# Substitutions in a minibinder against a bacterial CSD domain-containing protein

The target was a CSD domain-containing protein from bacteria.

Target sequence: MQGKVKMFNQEKGYGFITLEDGRDVFFHYSQLMMEGFKTIDADAKVEFELVETERGLQAHNIVKL

Starting binder sequence: PPVEEMSRAEQYDHLGDIGADLLDKLDEAGKPEFDKLMYIITQIMKAAFKQNVRKIKELVEELRRKGSKYPVVMEHVKKFEKVLKALQ

Co-folded model of the target and the binder:
Amino acid sequence: MQGKVKMFNQEKGYGFITLEDGRDVFFHYSQLMMEGFKTIDADAKVEFELVETERGLQAHNIVKL
Amino acid sequence: PPVEEMSRAEQYDHLGDIGADLLDKLDEAGKPEFDKLMYIITQIMKAAFKQNVRKIKELVEELRRKGSKYPVVMEHVKKFEKVLKALQ
């Protein structure tokens, strides 16, 4: 699934991705699939897994496109 | 800085920060009974990101009801409520 990073709070380690349908989906920085320091800029295009968890809908395994 | 001295945008960001801190603390405990509380906290952070004060109030009240027996939850509920008072 694809979306665009709406915000990322690097200090607190969380963010939101906006889907094509307008929904905002929460992600934790640990789901950023990059080597080294995990960070991502606002407006970055990403691919991810949309996962329904007991804690709500989350974006997992986020890869910058 | 004191909540009353923050800009409105900073106050909404502060709600997100309070939520992230509580999520980290409950996640460290690793108990399944916290999953519902962590769901509510994530929804508070989403509502704060969207600056929907009415929804934030509803969710903080739900967090208070469902988390009332956990001191760490109630400490953060008080922080949420202080910011909400300043937003009104």
């Amino acid at each position: 699934m694809q979306g665009k990073v709406k915000m990322f709070n690097q200090e607190k380690g969380y963010g939101f991705i906006t889907l094509e349908d307008g929904r905002d989906v929460f992600f934790h920085y640990s789901q950023l699939m990059m080597e080294g320091f995990k960070t991502i800029d606002a407006d970055a295009k990403v691919e991810f897994e949309l996962v329904e968890t007991e804690r709500g809908l989350q974006a997992h395994n986020i890869v910058k496109l | 800085p004191p909540v009353e001295e923050m800009s409105r945008a900073e106050q909404y960001d502060h709600l997100g920060d309070i939520g992230a801190d509580l999520l980290d603390k409950l996640d460290e405990a690793g108990k399944p009974e916290f999953d519902k509380l962590m769901y509510i906290i994530t929804q508070i952070m989403k509502a704060a990101f969207k600056q929907n004060v009415r929804k934030i109030k509803e969710l903080v009240e739900e967090l208070r009801r469902k988390g009332s027996k956990y001191p760490v939850v109630m400490e953060h509920v008080k922080k949420f409520e202080k910011v909400l008072k300043a937003l009104q």

All structures were computed rather than measured, and every verdict on binding is a prediction drawn from a modelled interface.

## Round 1: T42Q

The takeaway for T42Q was that predicted binding held steady. Thr42, in the binder's second helix, rested against target Phe26, and glutamine did the same. A hydrogen bond from binder Lys46 to the backbone of target Asp24 disappeared at no apparent net cost. The starting design remained the parent.

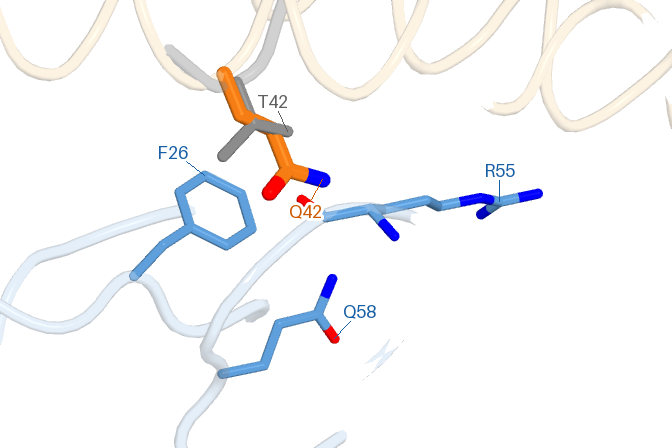
T42Q beside target Phe26, Arg55 and Gln58, with the old side chain in gray, the new one in orange and target residues in blue. Only one of the repeated predictions is pictured each time, with dashes for its possible hydrogen bonds; the text goes by what most predictions agree on, which may be fewer bonds.

## Round 2: Y39R and F49E

The complex bearing Y39R and F49E was predicted to be looser than the parent's. In the parent's second helix, Tyr39 lay against target Arg55 and Gly56, while Phe49 covered target Lys6, Met7 and Phe16. The variant could not be placed reliably on the target. Trading aromatic rings for charges may have spoiled the packing, but neither substitution could be blamed alone, and both were dropped.

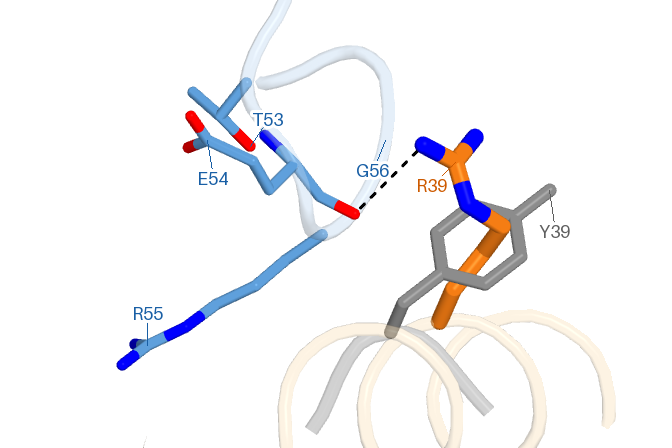
Y39R with target Thr53, Glu54, Arg55 and Gly56.

## Round 3: D27W and K46W

Against the parent, D27W with K46W was predicted to make a poorer binder. Asp27, in the binder's first helix, had formed a salt bridge with target Arg55, and binder Lys46 had touched target Phe16 and the Asp24 backbone. No dependable bound arrangement emerged for the variant. Lost polar contacts or the bulk of tryptophan could have been responsible, and the parent was kept.

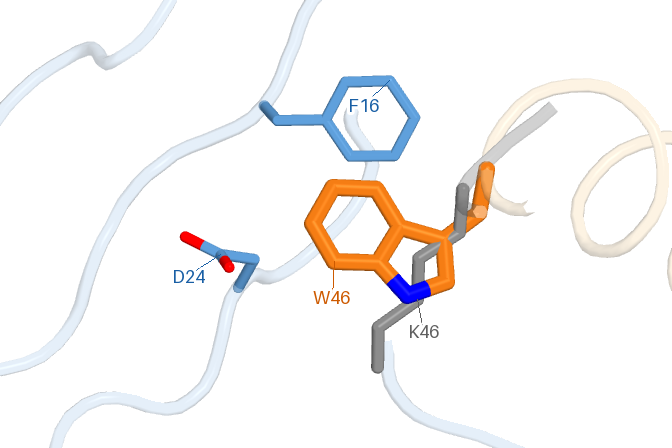
K46W with target Phe16 and Asp24.

## Round 4: K46R and F49V

The modelled interaction suffered with K46R and F49V. Binder Lys46 and Phe49 had both leaned on Phe16, in a strand of the target. The variant's position was too uncertain to reveal new contacts, so the cause stayed unresolved, and the pair was set aside.

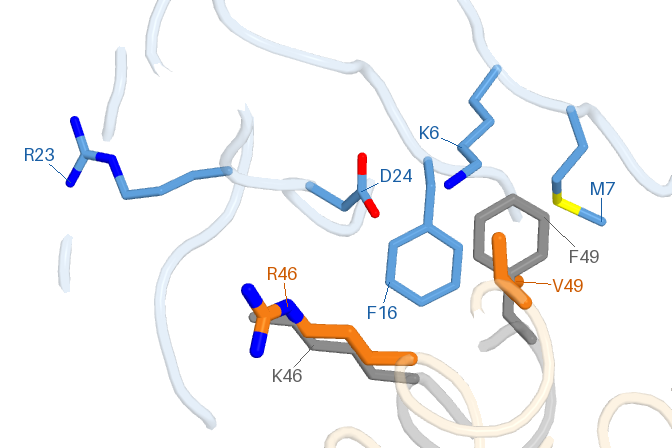
K46R and F49V with target Lys6, Met7, Phe16, Arg23 and Asp24.

## Round 5: M38W

In the prediction, the M38W variant looked like a far better binder than the parent. Met38, in the second helix, had reached only target Arg55, whereas tryptophan also met target Phe26 and Gln58. Its broad indole ring suits both aromatic neighbours and the flat, charged end of arginine, and it probably tied the target's loop and strands into one contact patch.

Elsewhere, binder Leu23, Asp35 and Lys46 gained packing against target Phe26, Arg55 and Asp24, respectively. Binder Lys46 lost its hydrogen bond to the target backbone, and binder Phe49 lost touch with target Phe16. The variant became the parent.

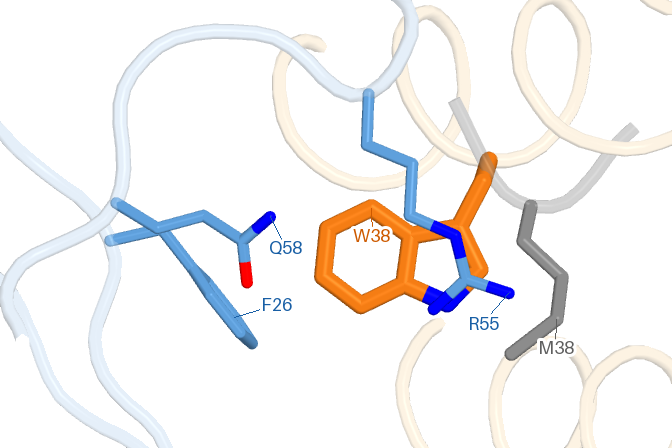
M38W with target Phe26, Arg55 and Gln58.

## Round 6: D27Y

For D27Y, the takeaway was that predicted binding deteriorated sharply. Neutral tyrosine could not replace the salt bridge between binder Asp27 and target Arg55, and the variant had no trustworthy placement. Because this substitution came alone, it suggested that the negative charge, the small size or both mattered here. Asp27 stayed.

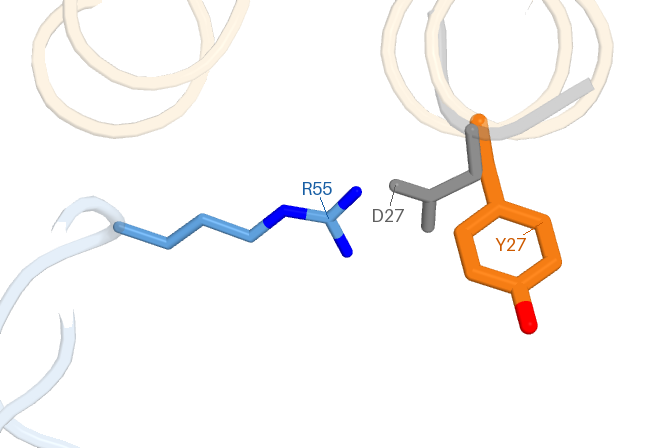
D27Y with target Arg55.

## Round 7: L23W and W38A

With L23W and W38A, the complex was expected to be far looser than with the parent. In the first helix, Trp23 kept leucine's contact with target Phe26 and added target His28. Binder Ala38, however, retained only target Arg55, giving up Phe26 and Gln58. A ring at position 23 apparently could not make up for the one removed at 38, although its own effect was not isolated. Neither substitution was kept.

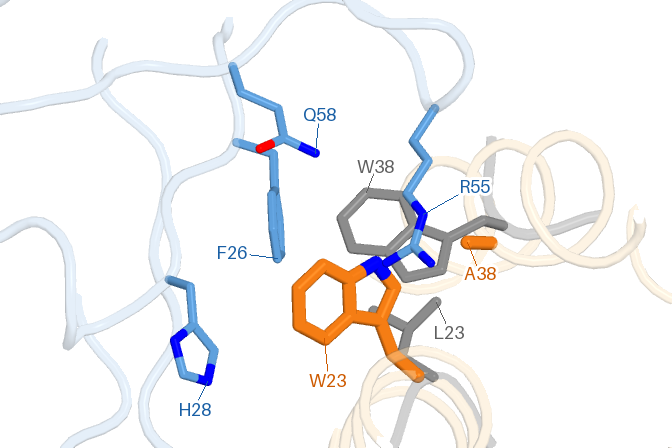
L23W and W38A with target Phe26, His28, Arg55 and Gln58.

## Round 8: K50Y

Compared with the parent, K50Y was predicted to give a better binder. Lys50, in the second helix, had made a salt bridge with target Asp24. Tyrosine hydrogen-bonded to that aspartate instead, and lay against both it and target Lys6. Exposed salt bridges often contribute little because water competes for the charges, so a ring offering both packing and a hydroxyl was plausibly worth more. K50Y joined M38W in the parent.

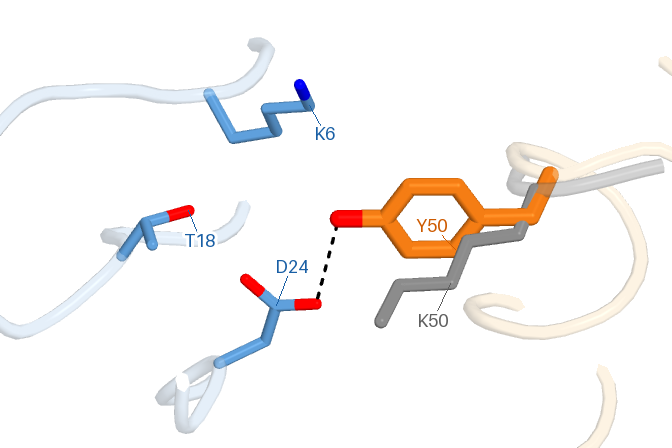
K50Y with target Lys6, Thr18 and Asp24.

## Round 9: T42I

The computed interaction was essentially unaffected by T42I. Isoleucine, branched like threonine but nonpolar, preserved the contact with target Phe26 and also reached target Phe16. The added contact brought no clear benefit, so the binder kept Thr42.

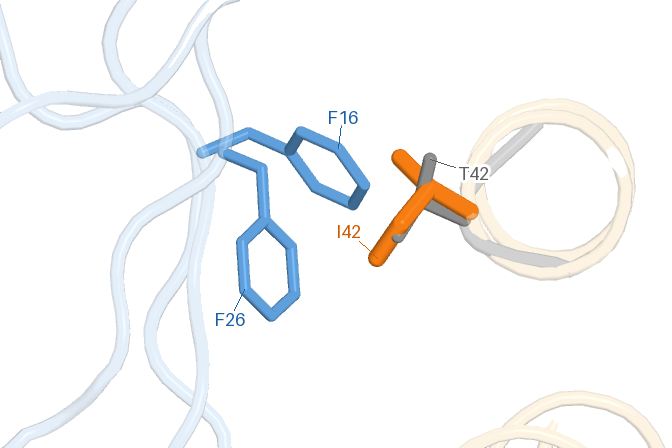
T42I with target Phe16 and Phe26.

## Round 10: W38L

As modelled, the W38L variant looked like a far worse binder than the parent. Leucine touched target Arg55 but not Phe26 or Gln58, just like methionine and alanine before it. Hydrophobic character alone therefore seemed insufficient at binder position 38, which appeared to need the reach and flat face of the indole. Trp38 was retained.

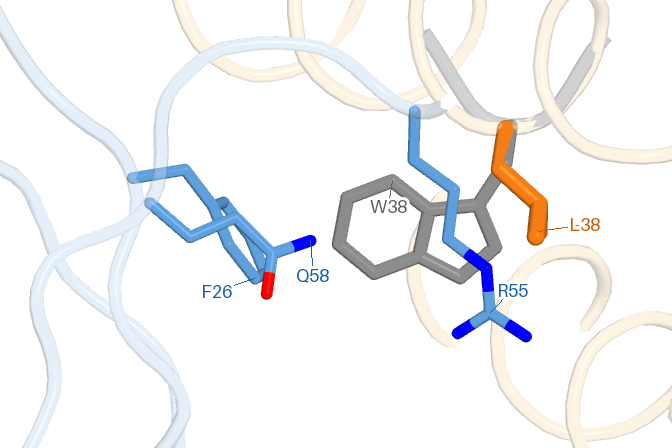
W38L with target Phe26, Arg55 and Gln58.

## Round 11: D17H

The verdict on D17H was that predicted binding stayed about level. In the parent's first helix, Asp17 rested against target Lys12. Histidine kept that contact, touched target Glu11 and hydrogen-bonded to target Asn9. These polar partners may have been just as well satisfied by water, and the parent was left unchanged.

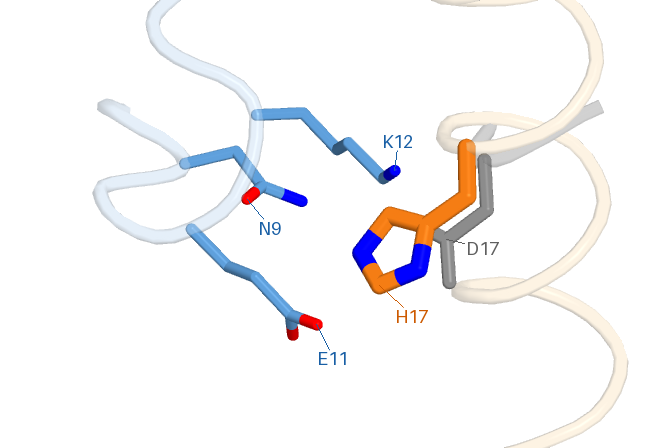
D17H with target Asn9, Glu11 and Lys12.

## Round 12: K46R

The complex bearing K46R was predicted to be tighter than the parent's. Binder Lys46 had lain against target Phe16 and Asp24, and arginine kept both contacts while adding a salt bridge to Asp24. Its longer side chain and forked tip probably met the carboxylate more readily. The decline in round 4 may thus have reflected the pairing with F49V or the earlier background. K46R was carried forward.

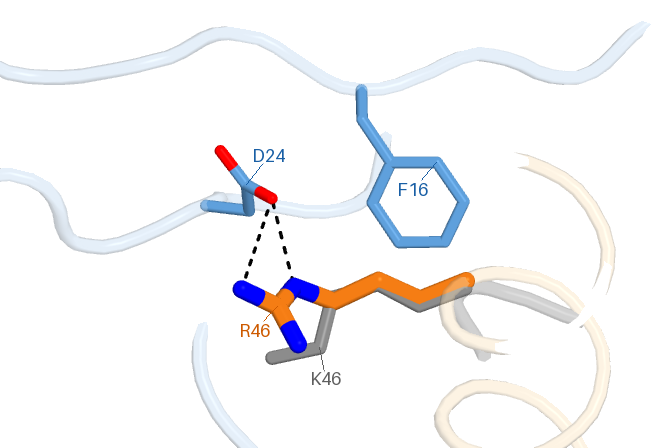
K46R with target Phe16 and Asp24.

## Round 13: A20M and F49V

Against the parent, A20M with F49V was predicted to yield a better binder. Met20, in the first helix, met target Lys12 and Tyr14 as alanine had, but with more nonpolar surface to offer. Binder Val49 kept target Lys6 and Met7 and added Phe16, which binder Met45 now touched too.

The smaller valine may have let the second helix settle closer, though neither substitution could be credited alone. F49V had also belonged to the unfavorable pair in round 4, so its value may have depended on context. Both substitutions entered the parent.

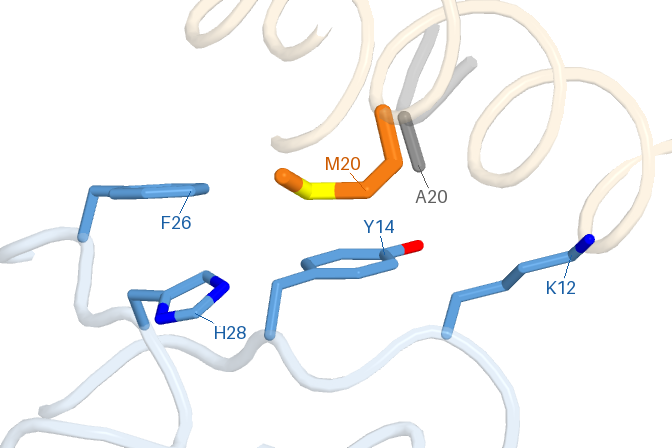
A20M with target Lys12, Tyr14, Phe26 and His28.

## Round 14: T42Y

The predicted interaction suffered greatly with T42Y. Where threonine had touched only target Phe26, tyrosine added Phe16, Gly56 and a hydrogen bond to the Asp24 backbone. Yet binder Trp38 lost target Gln58, and binder Asp35 no longer packed against target Glu54. Since glutamine and isoleucine had been tolerated, the large, rigid ring probably displaced more valuable contacts nearby. Thr42 stayed.

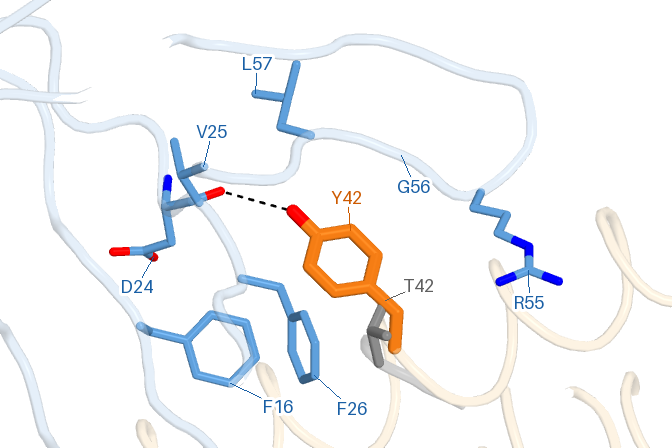
T42Y with target Phe16, Asp24, Phe26, Arg55 and Gly56.

## Round 15: D35H and Y50D

In the model, the variant with D35H and Y50D looked like a far worse binder than the parent. In the second helix, His35 replaced aspartate's like-charge encounter with target Glu54 by a hydrogen bond, but surrendered the salt bridge to target Arg55. Binder Asp50 gained a salt bridge to target Lys6, but lost tyrosine's packing and hydrogen bond and set a negative charge beside target Asp24.

Binder Met20 also parted from target Lys12, and binder Tyr39 from target Gly56. Either substitution could have driven the decline, and both were discarded.

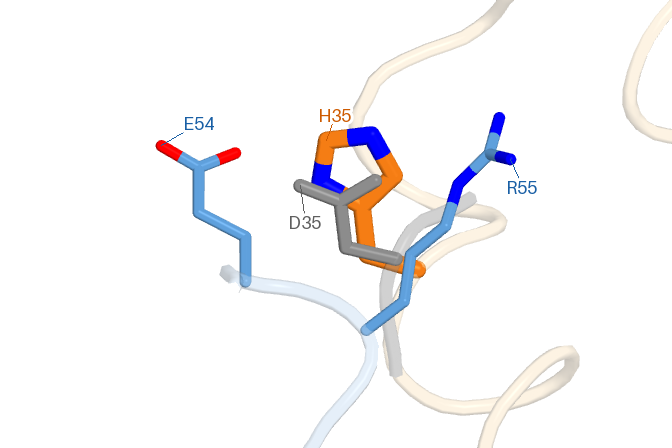
D35H with target Glu54 and Arg55.

## Round 16: V49Y

The takeaway for V49Y was that predicted binding deteriorated. Tyrosine still touched target Lys6 and Met7, but both it and binder Met45 were out of contact with target Phe16. This resembled the arrangement with Phe49 just before round 13, supporting the inference that a compact side chain allowed a closer fit in this background. Val49 was kept.

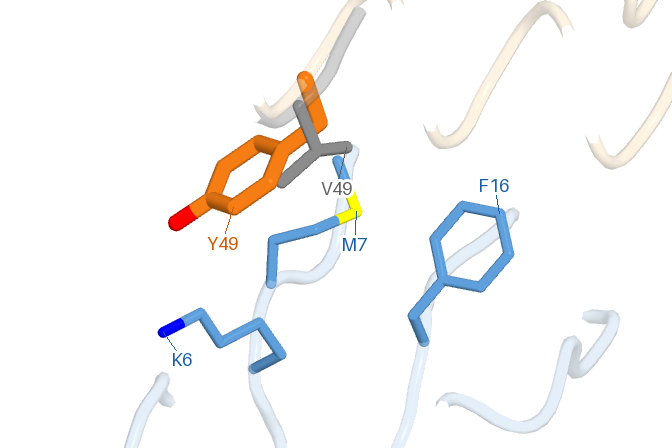
V49Y with target Lys6, Met7 and Phe16.

## Round 17: L23I and D35N

With L23I and D35N, the complex was expected to be looser than with the parent. Binder Ile23 lost leucine's hold on target Phe26 and found no lasting replacement. Binder Asn35 hydrogen-bonded to target Glu54 and Arg55, removing the repulsion from the former but also the salt bridge to the latter. Binder Trp38 and Tyr39 lost target Gln58 and Gly56, respectively. Altered branching, lost charge or both may have been responsible, and the parent stood.

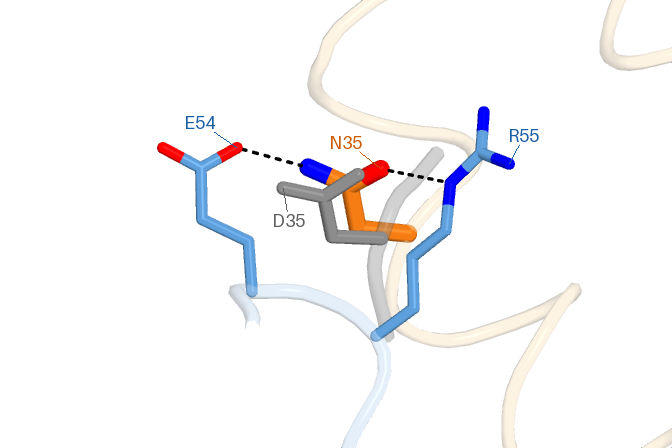
D35N with target Glu54 and Arg55.

## The final design

The best design was the parent established in round 13, carrying A20M, M38W, K46R, F49V and K50Y. It was predicted to bind far better than the start, and its interface was modelled with confidence.

Final binder sequence: PPVEEMSRAEQYDHLGDIGMDLLDKLDEAGKPEFDKLWYIITQIMRAAVYQNVRKIKELVEELRRKGSKYPVVMEHVKKFEKVLKALQ

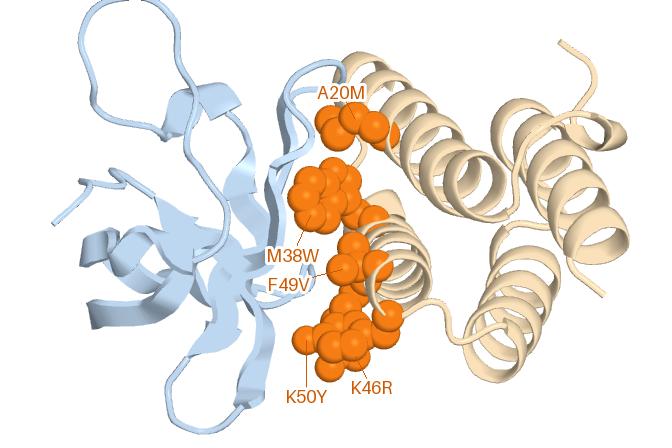
The whole final complex, with the target in pale blue, the binder in pale orange and the side chains that differ from the start as orange spheres.

## What this target wants from a binder

The predictions favored a binder that covered the target's aromatic strand residues, Tyr14, Phe16 and Phe26, and paired with the charges around them. The clearest preference was for tryptophan at binder position 38, spanning target Phe26, Arg55 and Gln58. Near target Asp24, arginine at binder position 46 and tyrosine at 50 each helped as single substitutions, combining packing with a polar bond.

Target Arg55 was best served by binder Asp27 and, less certainly, Asp35. Binder Met20, Leu23, Met45 and a compact Val49 completed the nonpolar cover, while Tyr39 lay against the target's Arg55 loop. Support for Met20, Leu23 and Tyr39 came only from paired substitutions, and Met45 was never varied.

The predictions argued against smaller side chains at binder position 38, against tyrosine at 27, 42 or 49, and tentatively against an acid at 50. His17, Gln42 and Ile42 were tolerated in the binder without gain. Extra contacts did not by themselves improve predicted binding, and the favored designs added them while preserving the packing of Trp38 and the salt bridges to target Arg55.